# Fitting a nanobody to an ACT domain-containing protein

How can a binder cover a surface where greasy side chains sit among charges and exposed backbone? Burying hydrocarbon is favorable, but polar groups stripped of water need new partners. The strands and loops at this site on an ACT domain-containing protein pose that problem.

Target sequence: MDKKIRLHQLNFPIGITQLPLTEPIPHWVFDSPFFQLVRTPDECSVVCAMEYFPDKLIVEPRWKGFYVEGPLDFSLTGILHQITSPLAKAAIPIFAISTFLTDYVLVREMDWGRAIEALGQAGMEVLD

Starting nanobody: EVQLVESGGGLVQPGGSLRLSCAASGFTSSRNGWAWFRQAPGKEREGVSGISGSGSSTYYADSVKGRFTISSDNAKNTVYLQMNSLRPEDTAVYYCARVGYNMEFNVDGEYALYWGKGTLVTVSS

This is the structural model for those sequences.
Amino acid sequence: MDKKIRLHQLNFPIGITQLPLTEPIPHWVFDSPFFQLVRTPDECSVVCAMEYFPDKLIVEPRWKGFYVEGPLDFSLTGILHQITSPLAKAAIPIFAISTFLTDYVLVREMDWGRAIEALGQAGMEVLD
Amino acid sequence: EVQLVESGGGLVQPGGSLRLSCAASGFTSSRNGWAWFRQAPGKEREGVSGISGSGSSTYYADSVKGRFTISSDNAKNTVYLQMNSLRPEDTAVYYCARVGYNMEFNVDGEYALYWGKGTLVTVSS
Repeated sequence: MDKKIRLHQLNFPIGITQLPLTEPIPHWVFDSPFFQLVRTPDECSVVCAMEYFPDKLIVEPRWKGFYVEGPLDFSLTGILHQITSPLAKAAIPIFAISTFLTDYVLVREMDWGRAIEALGQAGMEVLD
Repeated sequence: EVQLVESGGGLVQPGGSLRLSCAASGFTSSRNGWAWFRQAPGKEREGVSGISGSGSSTYYADSVKGRFTISSDNAKNTVYLQMNSLRPEDTAVYYCARVGYNMEFNVDGEYALYWGKGTLVTVSS
């Protein structure tokens, strides 16, 4: 029997933005149950569940995400490639997040239906 | 180092027009949006207009809606503000700013990433 990569949907929309390098990280970032902060010499990149952004900060577009059923073994190769290849062929932009346990992939909310279809055609289902 | 340089300011009669430009250099992305702010003497800086990185969403303060038009050119890494039907109360130093990935317009500019040095617009008889 063929093994399928199992994917699970995140049940909340996500926002992605940048914050200034010269300022402390605002507390509302840490209030989000799902967040990523990446600071490089050139930027402070922020991912949060959409509802945690302050009302005055309008963040667009909305993103939706899914993650690979894990935990993934560090010796595994090509998992993210298998997921992102059909999305790239469908010309769907992604935002990828790798964690210690697994990979998350975000797509714009407007692309969600096309993304699910492209993954399904490649043999991958996104479960609730 | 990211630098923003505004141009196009000057003296103009009430009812006149000006077009401001702001060009960015350094490590920045077409994913970022743009915003224009202004500050008149003795007043707090206020948001004027914003545009998303894709150019698909725009925002205008009520005081300028219908008179000002924001646009951008990603190939030139430049934002523009076309100002028509200018009034004496539009007199201010105008600043461009780069903002986060999505279109973000913050009235006071709290989360702006980079600021220009400003260009003076004077509307007077």

All structures and binding effects here are computed, not measured. Each mutant is built on, and compared with, the baseline, the best design so far. Residues are the binder's unless marked as the target's, and numbering is sequential along each chain.

## CDR3 and the target's strand

Problem: Tell me if lysine in place of Ser57, phenylalanine in place of both Gly100 and Asn102, and histidine in place of Tyr114 compromise binding.

Solution: Yes, predicted binding is severely compromised. Asn102 in CDR3 hydrogen-bonds to the backbone of target Ile16 and Glu60, while the other replaced residues only graze the target. The mutant has no reliable pose. Crowding by the rings is plausible, but no mutation is isolated.

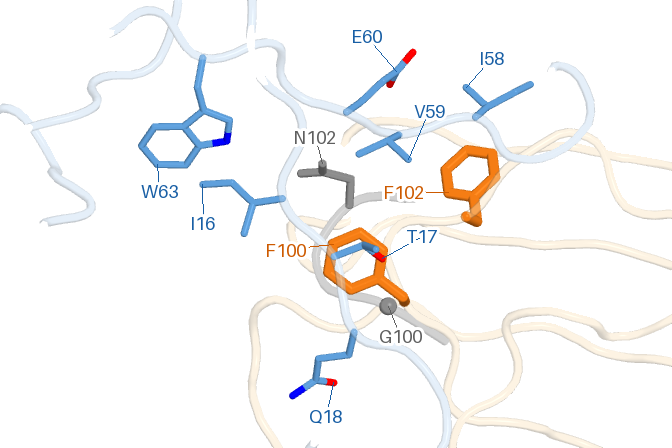
Phenylalanine in place of Gly100 and Asn102, overlaid on the earlier pose, with old side chains gray, new ones orange, and target residues, including Ile16 and Glu60, blue. Only one of the repeated predictions is pictured each time, with dashes for its possible hydrogen bonds; the text follows the consensus of the predictions, so the two can differ.

Problem: Do glutamine in place of Tyr101 and valine in place of Ala112 weaken binding?

Solution: No, they strengthen predicted binding, and both enter the baseline. Tyr101 rests on target Pro61, whereas Gln101 hydrogen-bonds to the backbone of target Ile16 and Glu60 and lies against target Thr17 and Val59. Asn102 and Glu104 gain backbone pairing with target Ile58 and Lys56, respectively. Position 112 still only brushes target Pro20, so glutamine's amide is the likelier contributor, though it is not tested alone.

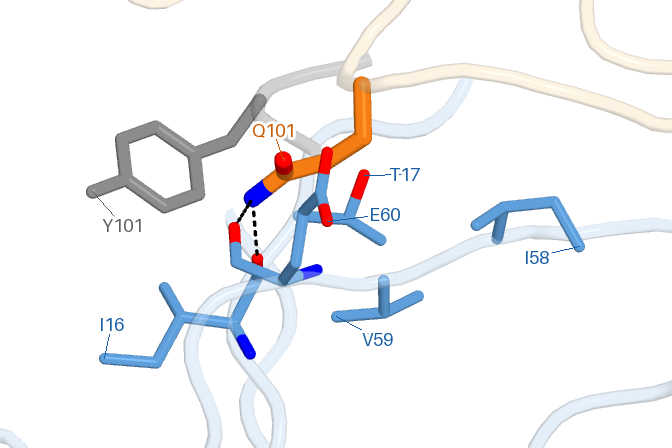
Glutamine in place of Tyr101 near target Ile16, Thr17 and Glu60, with the old binder overlaid on the new pose.

## Around target Gln18

Problem: Does tyrosine in place of Leu113 improve complementarity with the target?

Solution: No, predicted binding worsens greatly. Leu113 in CDR3 nestles against target Gln18, Leu19 and Pro20. Tyrosine yields no dependable pose, suggesting that its long, rigid ring does not fit there.

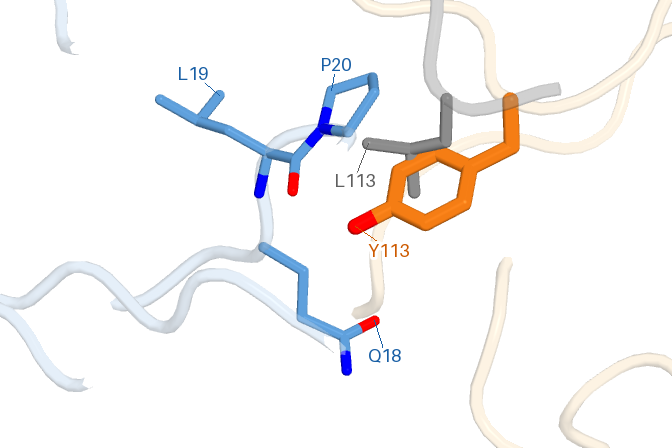
Tyrosine in place of Leu113 beside target Gln18, Leu19 and Pro20.

Problem: Tell me if glutamate in place of Asn102 and phenylalanine in place of Leu113 compromise binding.

Solution: Yes, expected binding falls sharply, and the binder's placement becomes uncertain. Position 113 again takes a ring, while position 102 takes a charge where its backbone pairs with hydrophobic target Ile58. Either could be responsible.

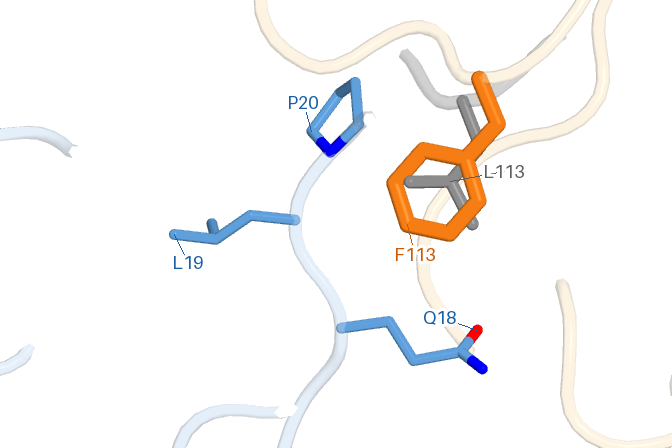
Phenylalanine in place of Leu113 beside target Gln18, Leu19 and Pro20.

Problem: Does threonine in place of Asn32 weaken binding?

Solution: Yes, the predicted loss is large. Asn32 in CDR1 hydrogen-bonds to target Gln18, which threonine scarcely reaches. Phe27 also leaves target Asp42, and Gln101 loses its hold on target Ile16 and Val59. The amide's reach may help seat both loops.

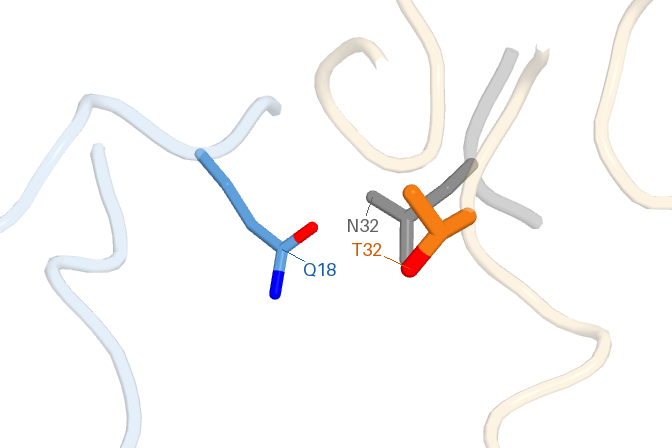
Threonine in place of Asn32 beside target Gln18.

Problem: Does aspartate in place of Leu113 improve the fit to the target?

Solution: No, modelled binding is far worse, with no convincing pose. Aspartate is branched like leucine, but burying its charge against target Gln18, Leu19 and Pro20 is probably costly.

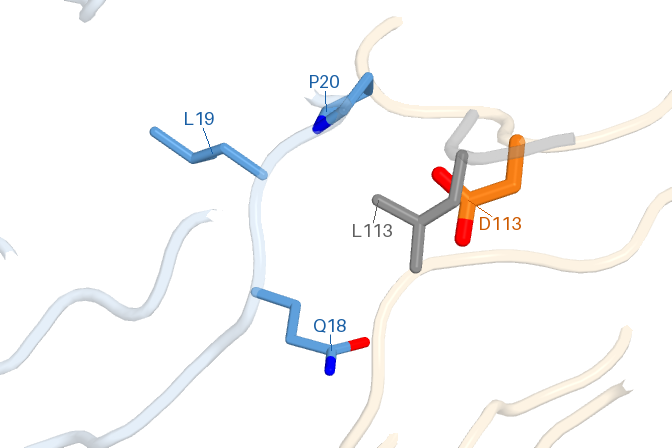
Aspartate in place of Leu113 beside target Gln18, Leu19 and Pro20.

## Along the target loop from Lys56 to Glu60

Problem: Tell me if proline in place of Gln101 and phenylalanine in place of Glu110 compromise binding.

Solution: Yes, predicted binding suffers heavily, and no trustworthy pose emerges. Proline cannot reproduce glutamine's hydrogen bonds to the target backbone, nor phenylalanine the salt bridge from Glu110 to target Lys56. Their effects cannot be separated here.

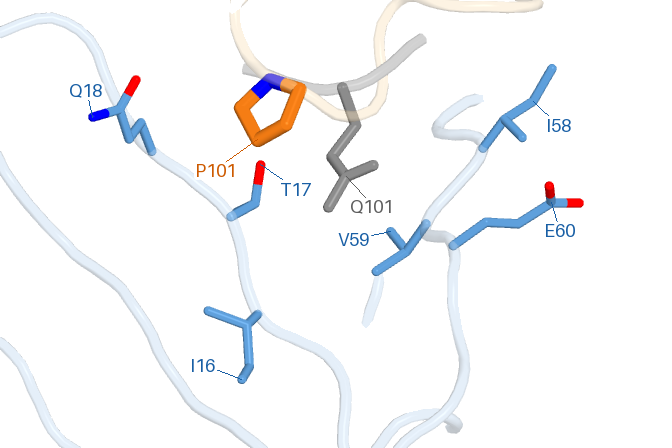
Proline in place of Gln101 near target Ile16, Thr17 and Glu60.

Problem: Do proline in place of Phe27, tyrosine in place of both Ser56 and Gln101, and methionine in place of Tyr59 weaken binding?

Solution: Yes, computed binding drops steeply, leaving the pose unresolved. The mutations remove Gln101's amide and the rings that meet target Asp42 (Phe27) and target Ile58 (Tyr59). The starting design docks with Tyr101, so that reversion may not explain everything.

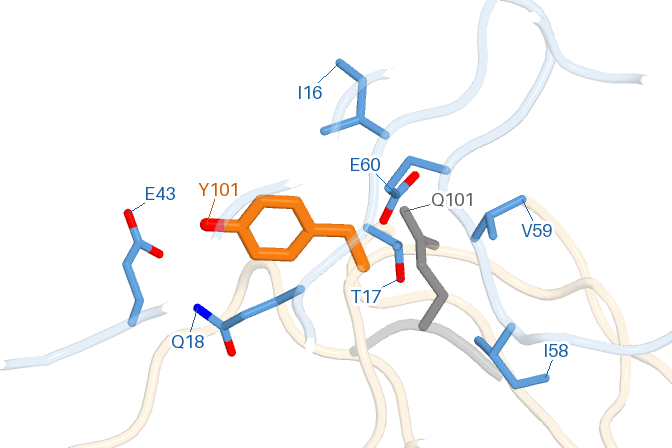
Tyrosine in place of Gln101 near target Ile16, Val59 and Glu60.

Problem: Does valine in place of Asn102 improve complementarity at the interface?

Solution: Yes, predicted binding improves greatly, and Val102 joins the baseline. Backbone pairing with target Ile58 persists, and valine's preference for an extended chain may steady it. Gln101 gains a backbone hydrogen bond with target Thr17, while in CDR2 Ser52 settles against target Glu60 and Ser54 hydrogen-bonds to it. Some packing on target Lys56 and Ile58 is lost.

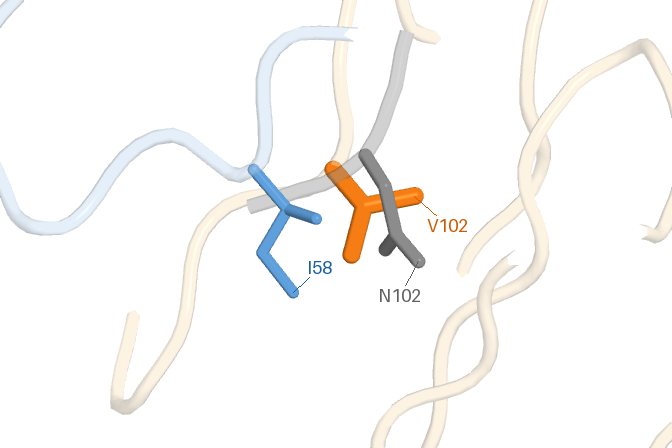
Valine in place of Asn102 beside target Ile58.

## The CDR1 and CDR2 flanks

Problem: Tell me if methionine in place of Phe27 compromises binding.

Solution: Yes, predicted binding is weaker. Both side chains lie against target Asp42, so the contacts do not explain the difference.

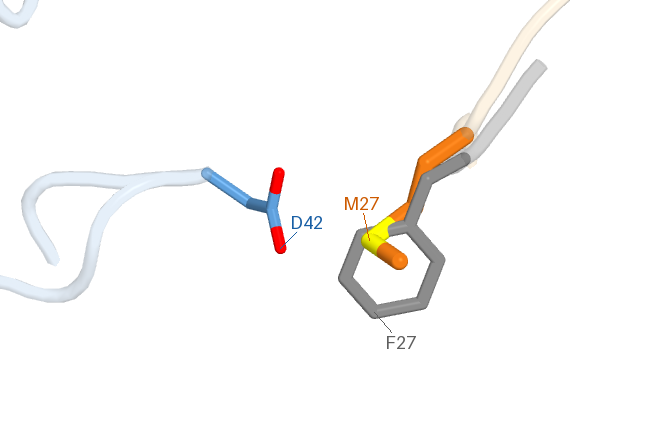
Methionine in place of Phe27 beside target Asp42.

Problem: Do methionine in place of Phe27, asparagine in place of Arg31, phenylalanine in place of Ser57 and glutamine in place of Glu110 weaken binding?

Solution: No, they strengthen modelled binding, and all four pass into the baseline. Position 57 trades a hydrogen bond to target Glu60 for packing against target Ile58. Met27 still meets target Asp42, position 31 has no lasting contact either way, and Gln110 gives up the salt bridge to target Lys56. The new hydrophobic contact may offset methionine's earlier cost, but the credit belongs to the set.

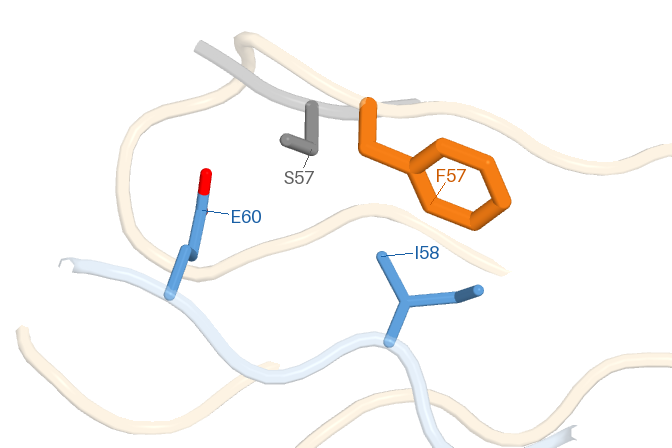
Phenylalanine in place of Ser57 near target Ile58 and Glu60.

## The target's Trp28 patch, strand and adjoining loop

Problem: Do phenylalanine in place of Asn32, aspartate in place of Ser56, valine in place of Tyr111 and methionine in place of Tyr114 improve complementarity?

Solution: No, predicted binding is much worse, without a credible pose. Tyr111 covers target Leu19, Pro26 and Trp28 and hydrogen-bonds to that tryptophan, a role valine seems too small and nonpolar to fill. Losing Asn32's amide or bringing an acid near target Glu60 could also contribute.

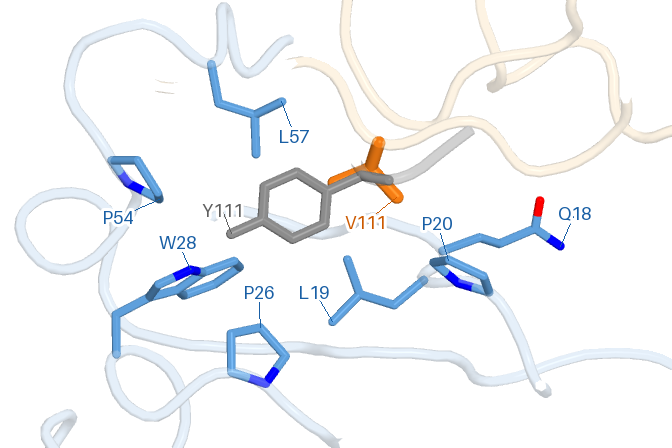
Valine in place of Tyr111, overlaid on the earlier pose, near target Leu19, Pro26 and Trp28.

Problem: Tell me if isoleucine in place of both Ser52 and Leu113, valine in place of Phe57 and alanine in place of Gly100 compromise binding.

Solution: Yes, expected binding is badly compromised. Ile113 keeps leucine's partners, and Ala100 hardly touches the target. Ile52 reaches target Ile58 as Val57 lets go of it. Positions 52, 54 and 56 lose their hydrogen bonds to target Glu60, and Gln101 its bond to target Ile16, which suggests that the damage is mainly polar.

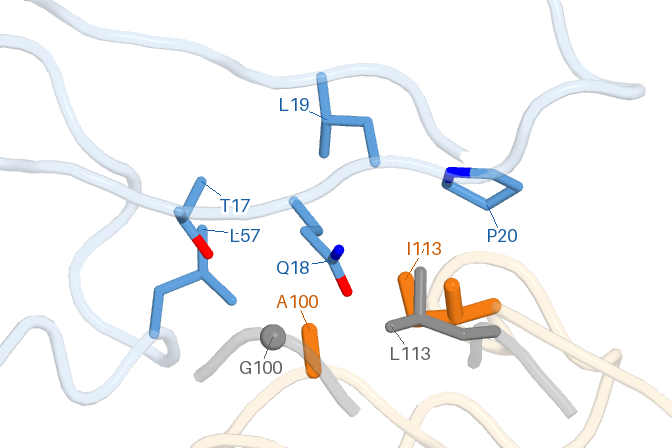
Isoleucine in place of Leu113 and alanine in place of Gly100 near target Gln18, Leu19 and Pro20.

Problem: Do glycine in place of Phe57 and threonine in place of Val102 weaken binding?

Solution: Yes, by a wide predicted margin. Thr102 keeps the backbone pairing with target Ile58, but glycine leaves no ring to cover that residue. Ser54 loses its hydrogen bond to target Glu60, and Gln101 those to target Ile16 and Thr17. Either mutation might loosen the seating.

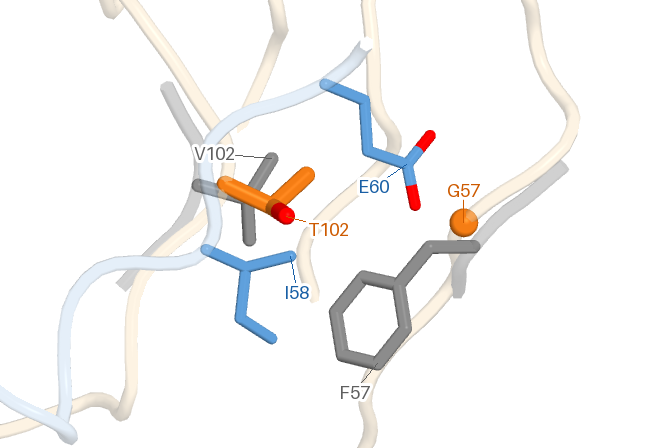
Threonine in place of Val102 and glycine in place of Phe57 near target Ile58 and Glu60.

Problem: Do aspartate in place of Phe57, glutamine in place of Gly100, and tyrosine in place of both Gln101 and Met103 improve the fit?

Solution: No, computed binding worsens drastically, and the binder cannot be placed reliably. Met103 lies on target Lys56 and Leu57, close to Gln101's hydrogen bonds. Added bulk may crowd this stretch, and aspartate is probably a poor partner for target Ile58.

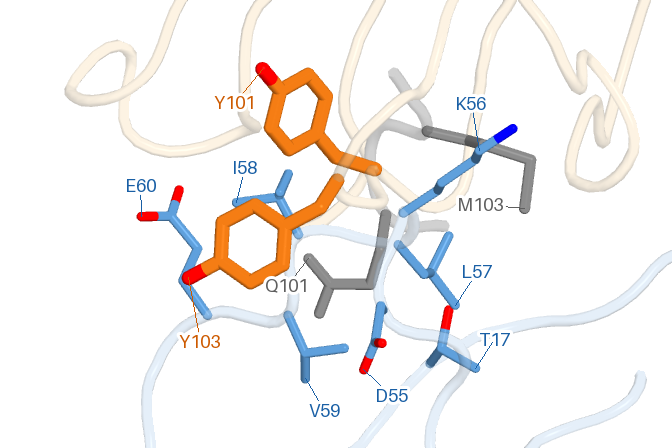
Tyrosine in place of Gln101 and Met103, overlaid on the earlier pose, near target Thr17, Lys56 and Leu57.

Problem: Tell me if arginine in place of Tyr111 compromises binding.

Solution: Yes, the predicted penalty is severe. Arginine finds no stable contact, abandoning target Leu19, Pro26 and Trp28, and the binder shifts. This hydrophobic patch appears to prefer an aromatic ring to a flexible cation.

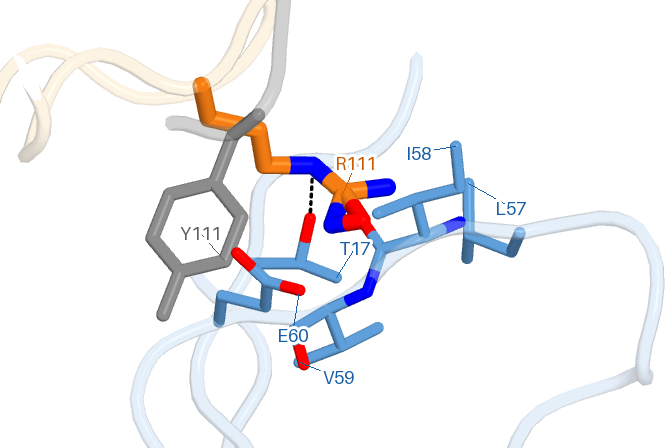
Arginine in place of Tyr111, with the old binder overlaid on the new pose and target Thr17 and Leu57 through Glu60 drawn.

Problem: Do leucine in place of both Asn32 and Gln101, serine in place of Phe57 and asparagine in place of Val102 weaken binding?

Solution: Yes, modelled binding is far weaker. Leu101 contacts target Thr17, Phe53, Leu57 and Val59 but lacks glutamine's hydrogen bonds. Leu32 loses the bond to target Gln18 and Ser57 the packing against target Ile58, although Asn102 keeps its backbone pairing. Leucine's packing apparently cannot repay the combined losses.

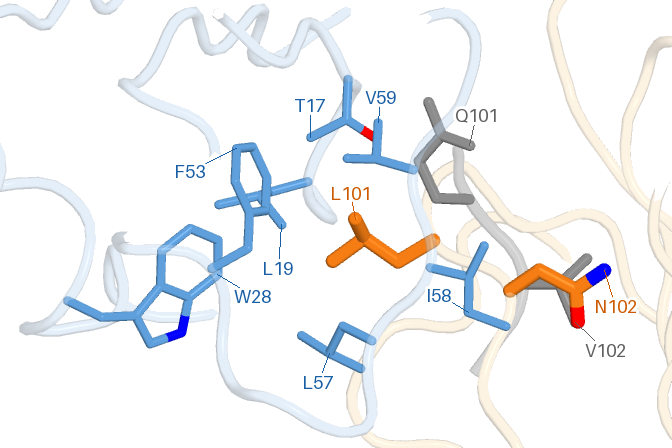
Leucine in place of Gln101 and asparagine in place of Val102 near target Thr17, Phe53 and Ile58.

Problem: Do aspartate in place of Ser56, serine in place of Phe57, leucine in place of Gln101 and asparagine in place of Val102 improve complementarity?

Solution: No, predicted binding is far worse, even with Asn32 retained. Leu101 again packs without hydrogen-bonding. Asp56 loses contact with target Glu60, perhaps through charge repulsion, while Ser57 bonds to that glutamate instead of covering target Ile58. No single mutation can be blamed.

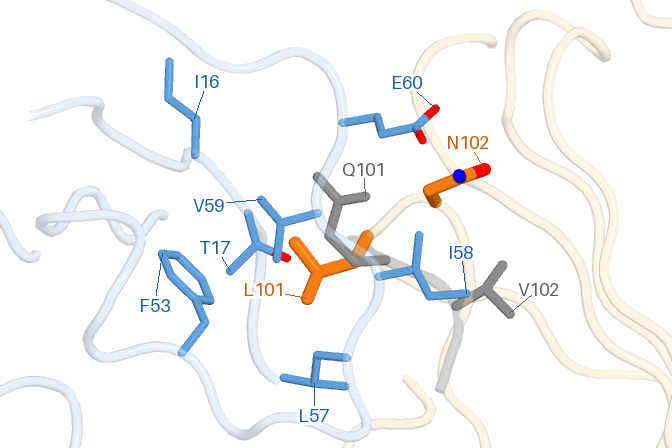
Leucine in place of Gln101 and asparagine in place of Val102 near target Ile16, Ile58 and Glu60.

## The whole interface

The best design carries Met27, Asn31, Phe57, Gln101, Val102, Gln110 and Val112. Its interface is confidently modelled, and its predicted binding is far better than the starting nanobody's.

Final sequence: EVQLVESGGGLVQPGGSLRLSCAASGMTSSNNGWAWFRQAPGKEREGVSGISGSGSFTYYADSVKGRFTISSDNAKNTVYLQMNSLRPEDTAVYYCARVGQVMEFNVDGQYVLYWGKGTLVTVSS

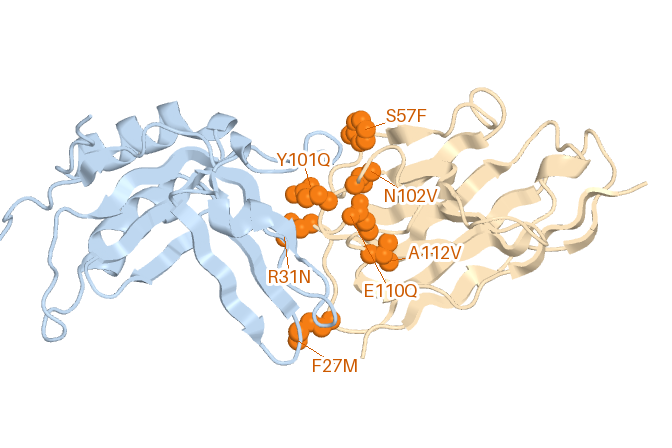
The final complex, with the target pale blue, the binder pale orange, and side chains that differ from the start as orange spheres.

The predictions favor a CDR3 that satisfies the target's backbone, with glutamine's amide at 101 and valine at 102 in a stretch paired with target Ile58 and Lys56. They also favor tyrosine at 111 against target Trp28, leucine at 113 against target Leu19 and Pro20, and asparagine at 32 reaching target Gln18. In CDR2, serines at 52, 54 and 56 suit target Glu60 and phenylalanine at 57 suits target Ile58, though that evidence comes only from combined mutations.

The salt bridge to target Lys56 appears dispensable. The predictions argue against rings or negative charge at 113, arginine at 111, threonine at 32, and combinations that trade the hydrogen bonds of Gln101 or the CDR2 serines for hydrophobic bulk.